# Fitting a nanobody to a BsuPI domain protein

How does a binder grip a surface where oily side chains lie among charged ones? Covering the former is favorable, but taking water from the latter is costly unless a polar partner replaces it. This site, on the intracellular proteinase inhibitor BsuPI domain-containing protein of Mariniphaga sediminis, mixes aromatic and aliphatic residues with glutamates and lysines.

Target: MDEKTKKKQCCLFAFLDVWDSSFAPGCTIDVPVHIINDTCEKWNGFIELSVMFEGEKVNRQNISCELAGLGKEVYEEKMKLPSEKGKYELVAEITYNSESVKSIRDFKIK

Starting nanobody: DVQLQASGGGSVQAGGSLRLSCVASQNIFATSVAGWYRQVPGSQRERVALIVDGGTKYAGSVEGRFTISRDNAKNSIYLQMNNLKPEDSAVYYCRAFDDNDYWGQGTQVTVSS

All structures and changes in binding here are predictions, not measurements. Numbering is sequential along each chain rather than following an antibody scheme, and residues belong to the binder unless marked as the target's.

At the start, Val33, Leu50 and Phe97 surround target Phe53. Framework Arg47 forms salt bridges with target Glu54 and Glu56, and CDR3 Arg95 with target Glu54. Each mutant is compared with the incumbent, the best design so far.

## The loop around target Glu84

Problem: Thr31 in CDR1 makes a backbone hydrogen bond with target Lys85, and Gly54 in CDR2 grazes target Glu84. What does Thr31→Asn + Gly54→Arg do?

Solution: Predicted binding is reduced. The mutant has no reliable pose, so the cause is unclear and neither change can be singled out.

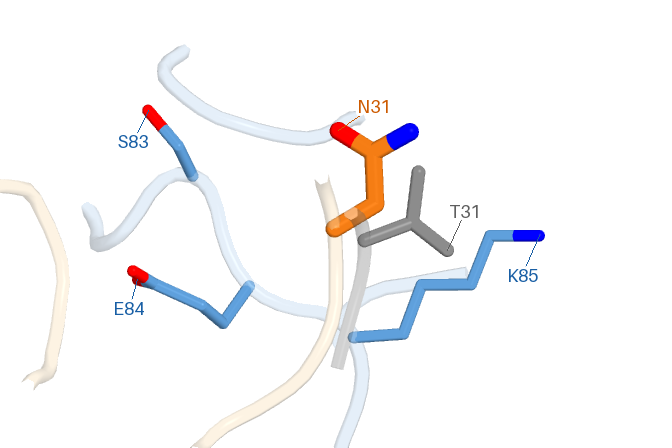
Thr31→Asn near target Ser83, Glu84 and Lys85, with the old side chain gray, the new one orange and target residues blue. Here and below, any dashes link polar atoms that lie close in one sampled model; the text counts only contacts that most of the models share.

Problem: Asp53 in CDR2 rests on target Pro82 and makes a backbone hydrogen bond to target Glu84, whose like charge is close. Phe97 in CDR3 contacts target Phe53 and Lys87. How does Asp53→Arg + Phe97→Gln fare?

Solution: The pair is expected to hurt. Reversing the charge might suit the glutamate, but no dependable pose emerges to show either change's effect.

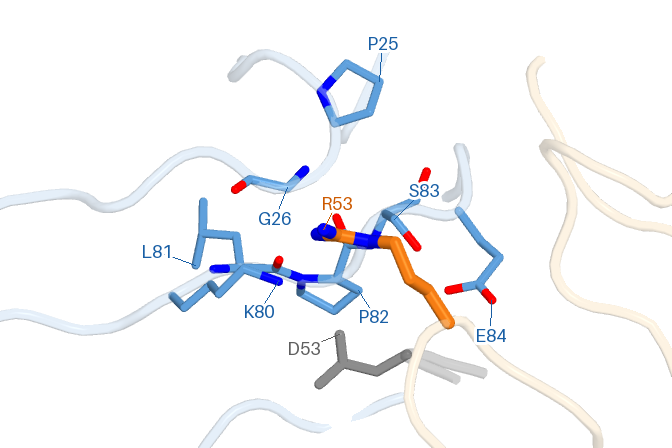
Asp53→Arg, overlaid on the incumbent's pose, near target Pro82, Ser83 and Glu84.

Problem: Gly55 in CDR2 has no lasting target contact. What follows from Gly55→Leu?

Solution: Predicted binding is essentially unchanged, and the incumbent stays. Leucine reaches target Val58, while Asp53 gains hydrogen bonds to target Ser83. Added contacts need not bring a net gain.

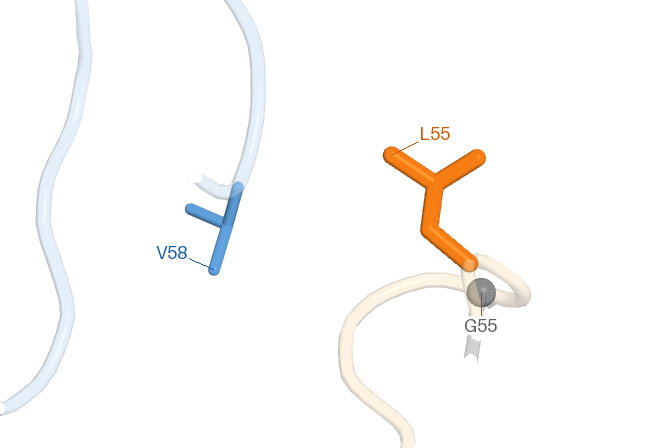
Gly55→Leu beside target Val58.

Problem: Asp53 still lies against target Pro82, near the charge of target Glu84. What about Asp53→Leu?

Solution: This mutant is predicted to bind worse, and its placement is uncertain. Removing the charge is apparently not enough; an oily side chain may suit this polar loop poorly.

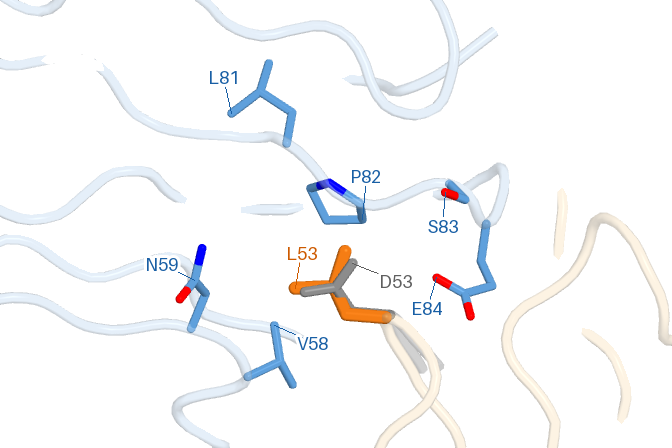
Asp53→Leu near target Pro82, Ser83 and Glu84.

Problem: Ser32 in CDR1 only brushes target Glu84. Does Ser32→Thr matter?

Solution: Predicted binding stays about level, so the change is not kept. Threonine skims target Glu84 and Lys85. Elsewhere, hydrogen bonds appear between the backbones of Val33 and target Lys85, and between Tyr37 and target Glu54, without evident benefit.

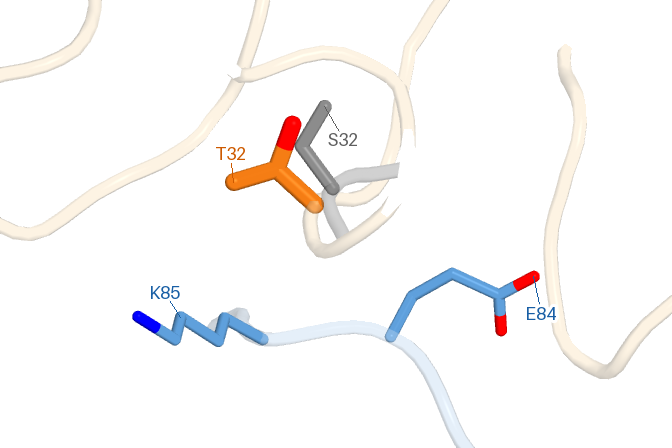
Ser32→Thr beside target Glu84 and Lys85.

## The patch formed by target Phe53 and Val58

Problem: Phe97 lies against target Phe53 and Lys87. What is the effect of Phe97→Val?

Solution: Predicted binding is improved, and this mutant becomes the incumbent. Valine keeps the contact with target Phe53 and gives up the lysine. A compact nonpolar group may fit more easily, though the contacts alone do not explain the gain.

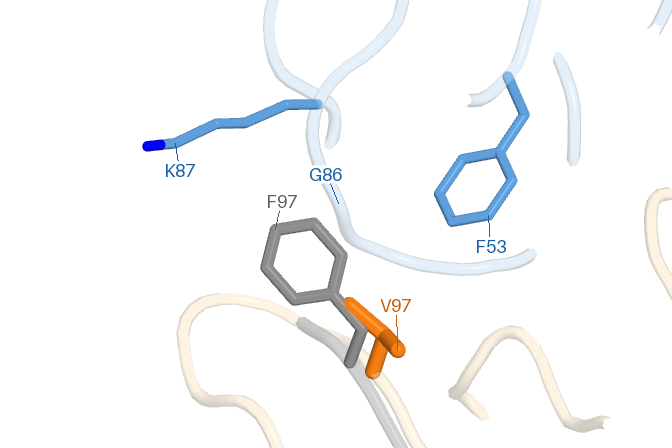
Phe97→Val near target Phe53, Gly86 and Lys87.

Problem: In this incumbent, Val52 of CDR2 touches target Val58. How does Val52→Met compare?

Solution: It is expected to help, and Met52 is carried forward with Val97. Methionine spans target Val58, Pro82 and Glu84, although Thr31 loses its backbone hydrogen bond and Asp53 leaves the proline. The longer, flexible chain probably bridges strand and loop as valine cannot.

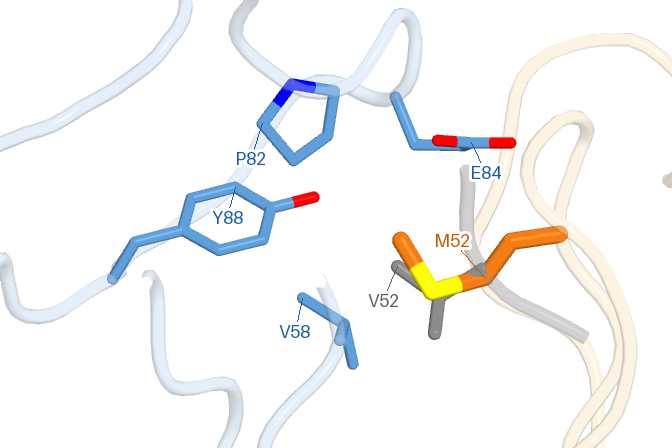
Val52→Met among target Val58, Pro82, Glu84 and Tyr88.

Problem: Val33 in CDR1 sits against target Phe53 and Glu84. What happens with Val33→Phe?

Solution: Predicted binding is sharply reduced. No trustworthy pose is found, but a plausible explanation is that the ring is too large for the space.

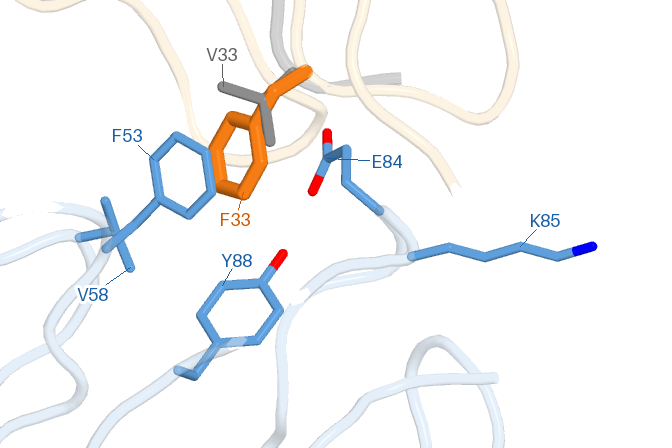
Val33→Phe near target Phe53, Glu84 and Tyr88.

Problem: Ser32 grazes target Glu84, while Leu50 in CDR2 presses on target Phe53 and Glu56. What does Ser32→Gly + Leu50→Tyr yield?

Solution: The mutant is predicted to bind far worse. Gly32 remains peripheral, and Tyr50 leaves target Phe53, only skimming target Glu56 and Val58. Arg47 trades its hydrogen bond to the backbone of target Glu54 for a salt bridge. Lost leucine packing is a likely cause, but glycine could also loosen CDR1.

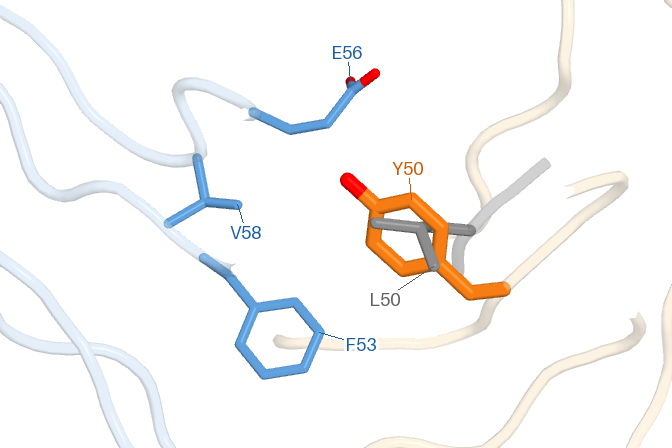
Leu50→Tyr near target Phe53, Glu56 and Val58.

Problem: Val33 contacts both target Phe53 and the acidic target Glu84. How does Val33→Arg fare?

Solution: It is expected to hurt badly. Yet arginine keeps both contacts, packs against and hydrogen-bonds to target Tyr88, and bonds to the backbone of target Glu84 and Lys85. These bonds may not repay the cost of burying a large charged group. As with phenylalanine, bulk is a suspect.

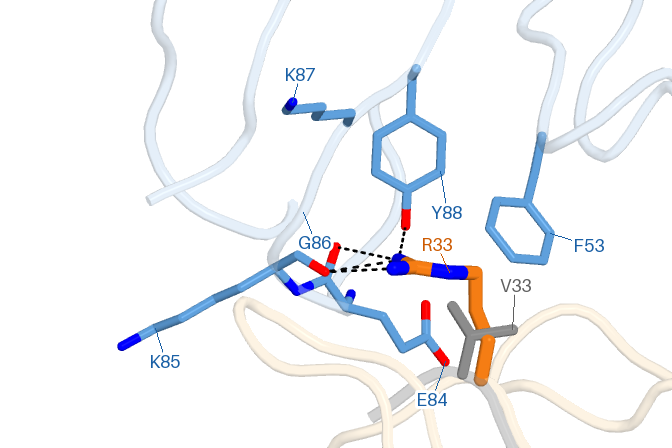
Val33→Arg among target Phe53, Glu84, Lys85 and Tyr88.

## CDR2 and its neighbors, from strand to loop

Problem: Asp53 now hydrogen-bonds to target Ser83 and, through backbone, to the like-charged target Glu84. Binder Lys57 in CDR2 touches target Glu56, bonds to the backbone of target Lys57 and lies near the positive target Arg60. What comes of Asp53→Gln + Lys57→Phe?

Solution: Predicted binding is improved, and both changes join the incumbent. Gln53 retains the hydrogen bonds and packs against target Ser83. Phe57 covers target Glu56 and Val58, and Arg47 also settles against that glutamate. Relief of two charge repulsions and added packing could all contribute; this mutant cannot divide the credit.

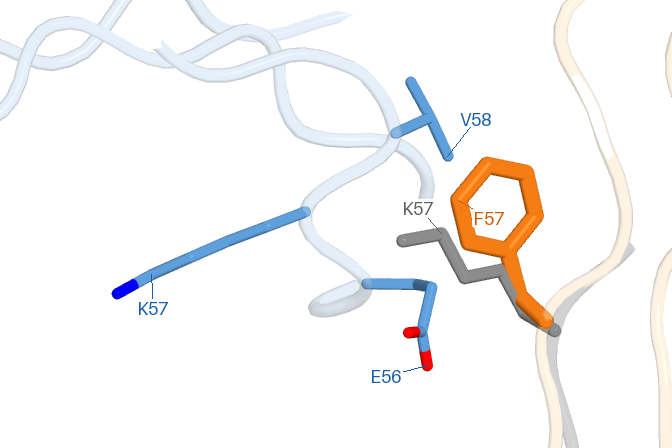
Lys57→Phe beside target Glu56, Lys57 and Val58.

Problem: Val33 remains against target Phe53 and Glu84. What does Val33→Pro do?

Solution: The mutant is predicted to bind worse. Proline keeps both partners, but Arg47 and Leu50 stop packing on target Glu56, and Met52 shifts from target Pro82 toward target Phe53 and Tyr88. A new salt bridge from Arg47 to target Glu54 does not compensate. Proline's constrained backbone may reposition the neighbors, so small size alone seems insufficient.

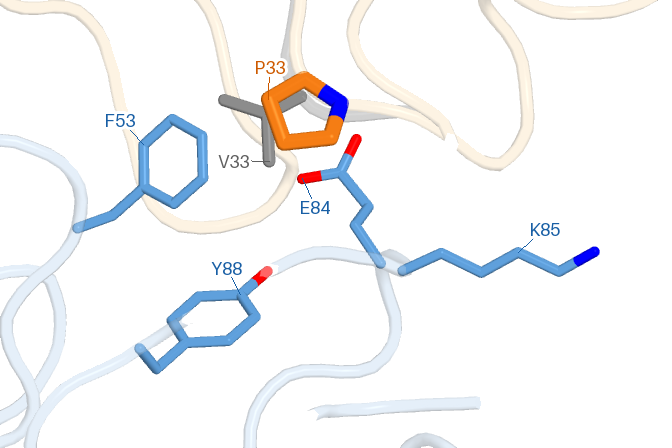
Val33→Pro near target Phe53, Glu84 and Tyr88.

Problem: Val33 touches target Phe53 and Glu84, while Gln53 engages target Ser83 and Glu84. How does Val33→Pro + Gln53→Asp compare?

Solution: Predicted binding is greatly reduced. Pro33 holds valine's contacts, but Asp53 loses target Ser83 and lies against target Glu84, keeping the backbone bond. Met52 leaves target Pro82 and Glu84. The drop exceeds that with proline alone, suggesting that neutral glutamine suits this acidic neighborhood better.

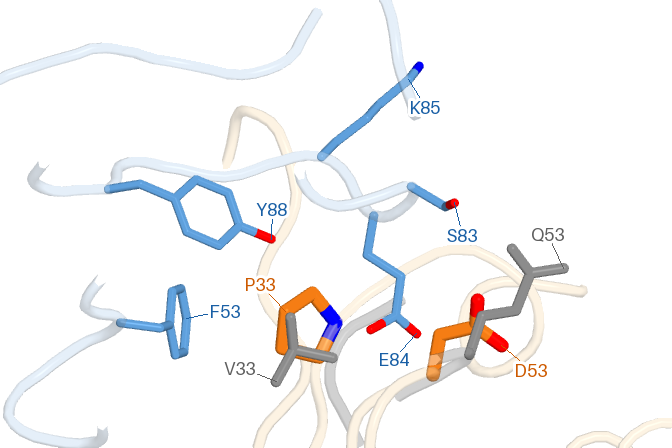
Val33→Pro + Gln53→Asp near target Phe53, Ser83 and Glu84.

Problem: Gln53 bonds to target Ser83 and Glu84, and Gly55 makes no steady contact. What results from Gln53→Asp + Gly55→Leu?

Solution: The combination is expected to hurt. Leu55 again reaches target Val58, Asp53 retains only the backbone bond, and Leu50 loses target Glu56. Since Leu55 makes little difference in the starting design, aspartate is the likelier cause, though the background differs.

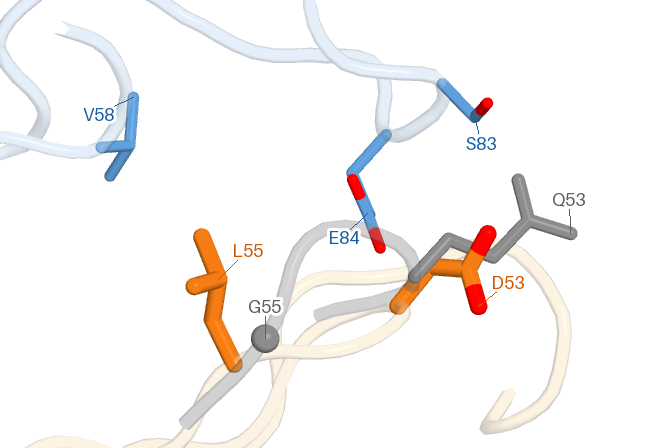
Gln53→Asp + Gly55→Leu near target Val58, Ser83 and Glu84.

## The nonpolar center and the CDR3 edge

Problem: Val33 meets target Phe53 and Glu84, and Asp98 in CDR3 lightly touches target Lys85 and Gly86. What is the effect of Val33→Pro + Asp98→Asn?

Solution: This mutant is predicted to bind much worse. Pro33 keeps the same partners, Asn98 grazes only the lysine, and Arg47 stops packing on target Glu56. The loss is larger than with proline alone, so the charge of Asp98 may matter, perhaps by attracting target Lys85 at a distance.

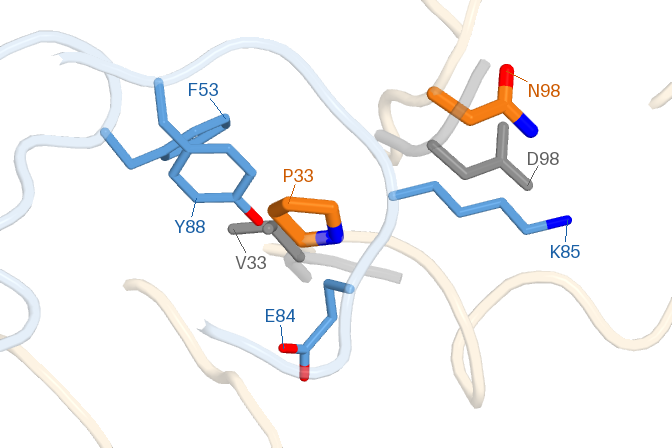
Val33→Pro + Asp98→Asn, shown around target Phe53, Glu84 and Lys85.

Problem: Met52 spans target Val58, Pro82 and Glu84, while Asp98 skims target Lys85 and Gly86. What about Met52→Val + Asp98→Asn?

Solution: Predicted binding is strongly reduced. Val52 touches only target Glu84, while Asn98 keeps the faint contacts. The shorter reach agrees with methionine's earlier advantage, but the missing charge may share the blame.

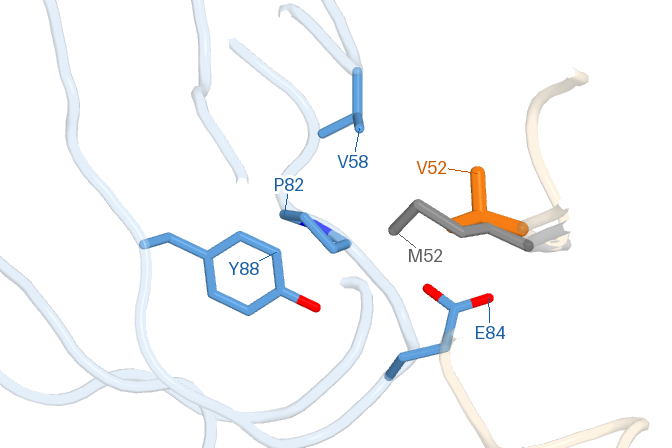
Met52→Val near target Val58, Pro82 and Glu84.

Problem: Leu50 rests on target Phe53 and Glu56, and Met52 on target Val58, Pro82 and Glu84. How does Leu50→Val + Met52→Ile fare?

Solution: The changes are expected to hurt severely, and no reliable pose is obtained. Both new side chains are shorter and branch near the backbone, so they may fail to fill the space. Their separate effects are unknown.

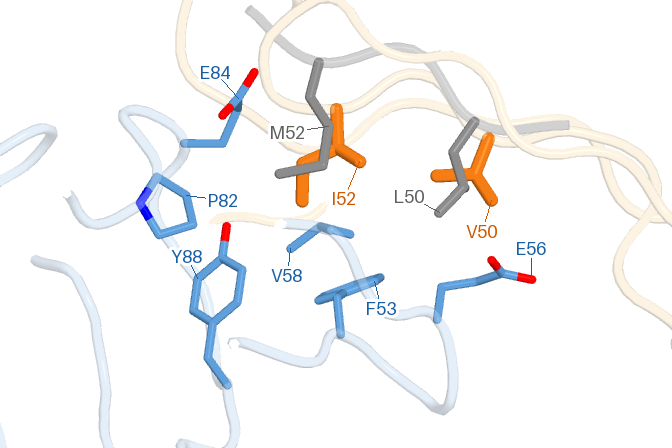
Leu50→Val + Met52→Ile near target Phe53, Glu56, Val58 and Pro82.

## The whole interface

The best design carries Val52→Met + Asp53→Gln + Lys57→Phe + Phe97→Val. It is predicted to bind far better than the starting nanobody, with a confidently modelled interface.

Final nanobody: DVQLQASGGGSVQAGGSLRLSCVASQNIFATSVAGWYRQVPGSQRERVALIMQGGTFYAGSVEGRFTISRDNAKNSIYLQMNNLKPEDSAVYYCRAVDDNDYWGQGTQVTVSS

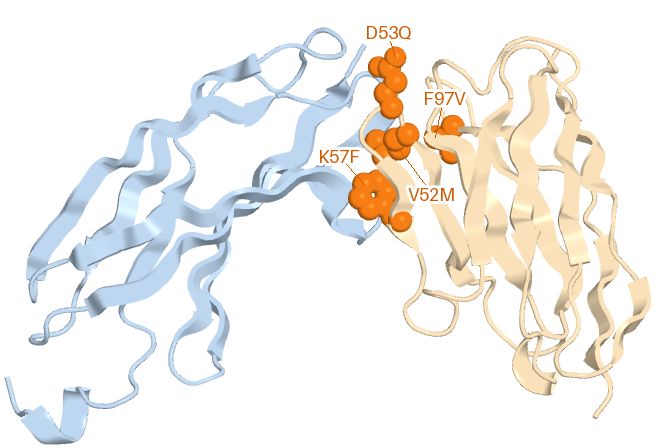
The final complex, with the target pale blue, the binder pale orange and the side chains that differ from the start as orange spheres.

The predictions favor well-fitted nonpolar side chains around target Phe53: valine at binder positions 33 and 97, and leucine at 50. They favor flexible methionine at 52, reaching from target Val58 to Pro82 and Glu84. Neutral, polar glutamine at 53 suits target Ser83 and Glu84, in company with Phe57 over target Glu56 and Val58, although Phe57 is never tested alone.

At the charged margins, Arg47 and Arg95 pair with target Glu56 and Glu54 respectively; neither is varied. Keeping Asp98 acidic also appears preferable.

The predictions disfavor phenylalanine, arginine or proline at 33, leucine or a return to aspartate at 53, and valine at 52. Tyrosine or valine at 50 and isoleucine at 52 fare poorly too, though they appear only in paired changes. Extra contacts from positions 32 and 55 bring no clear predicted gain: fit and charge seem to matter more here than the number of contacts.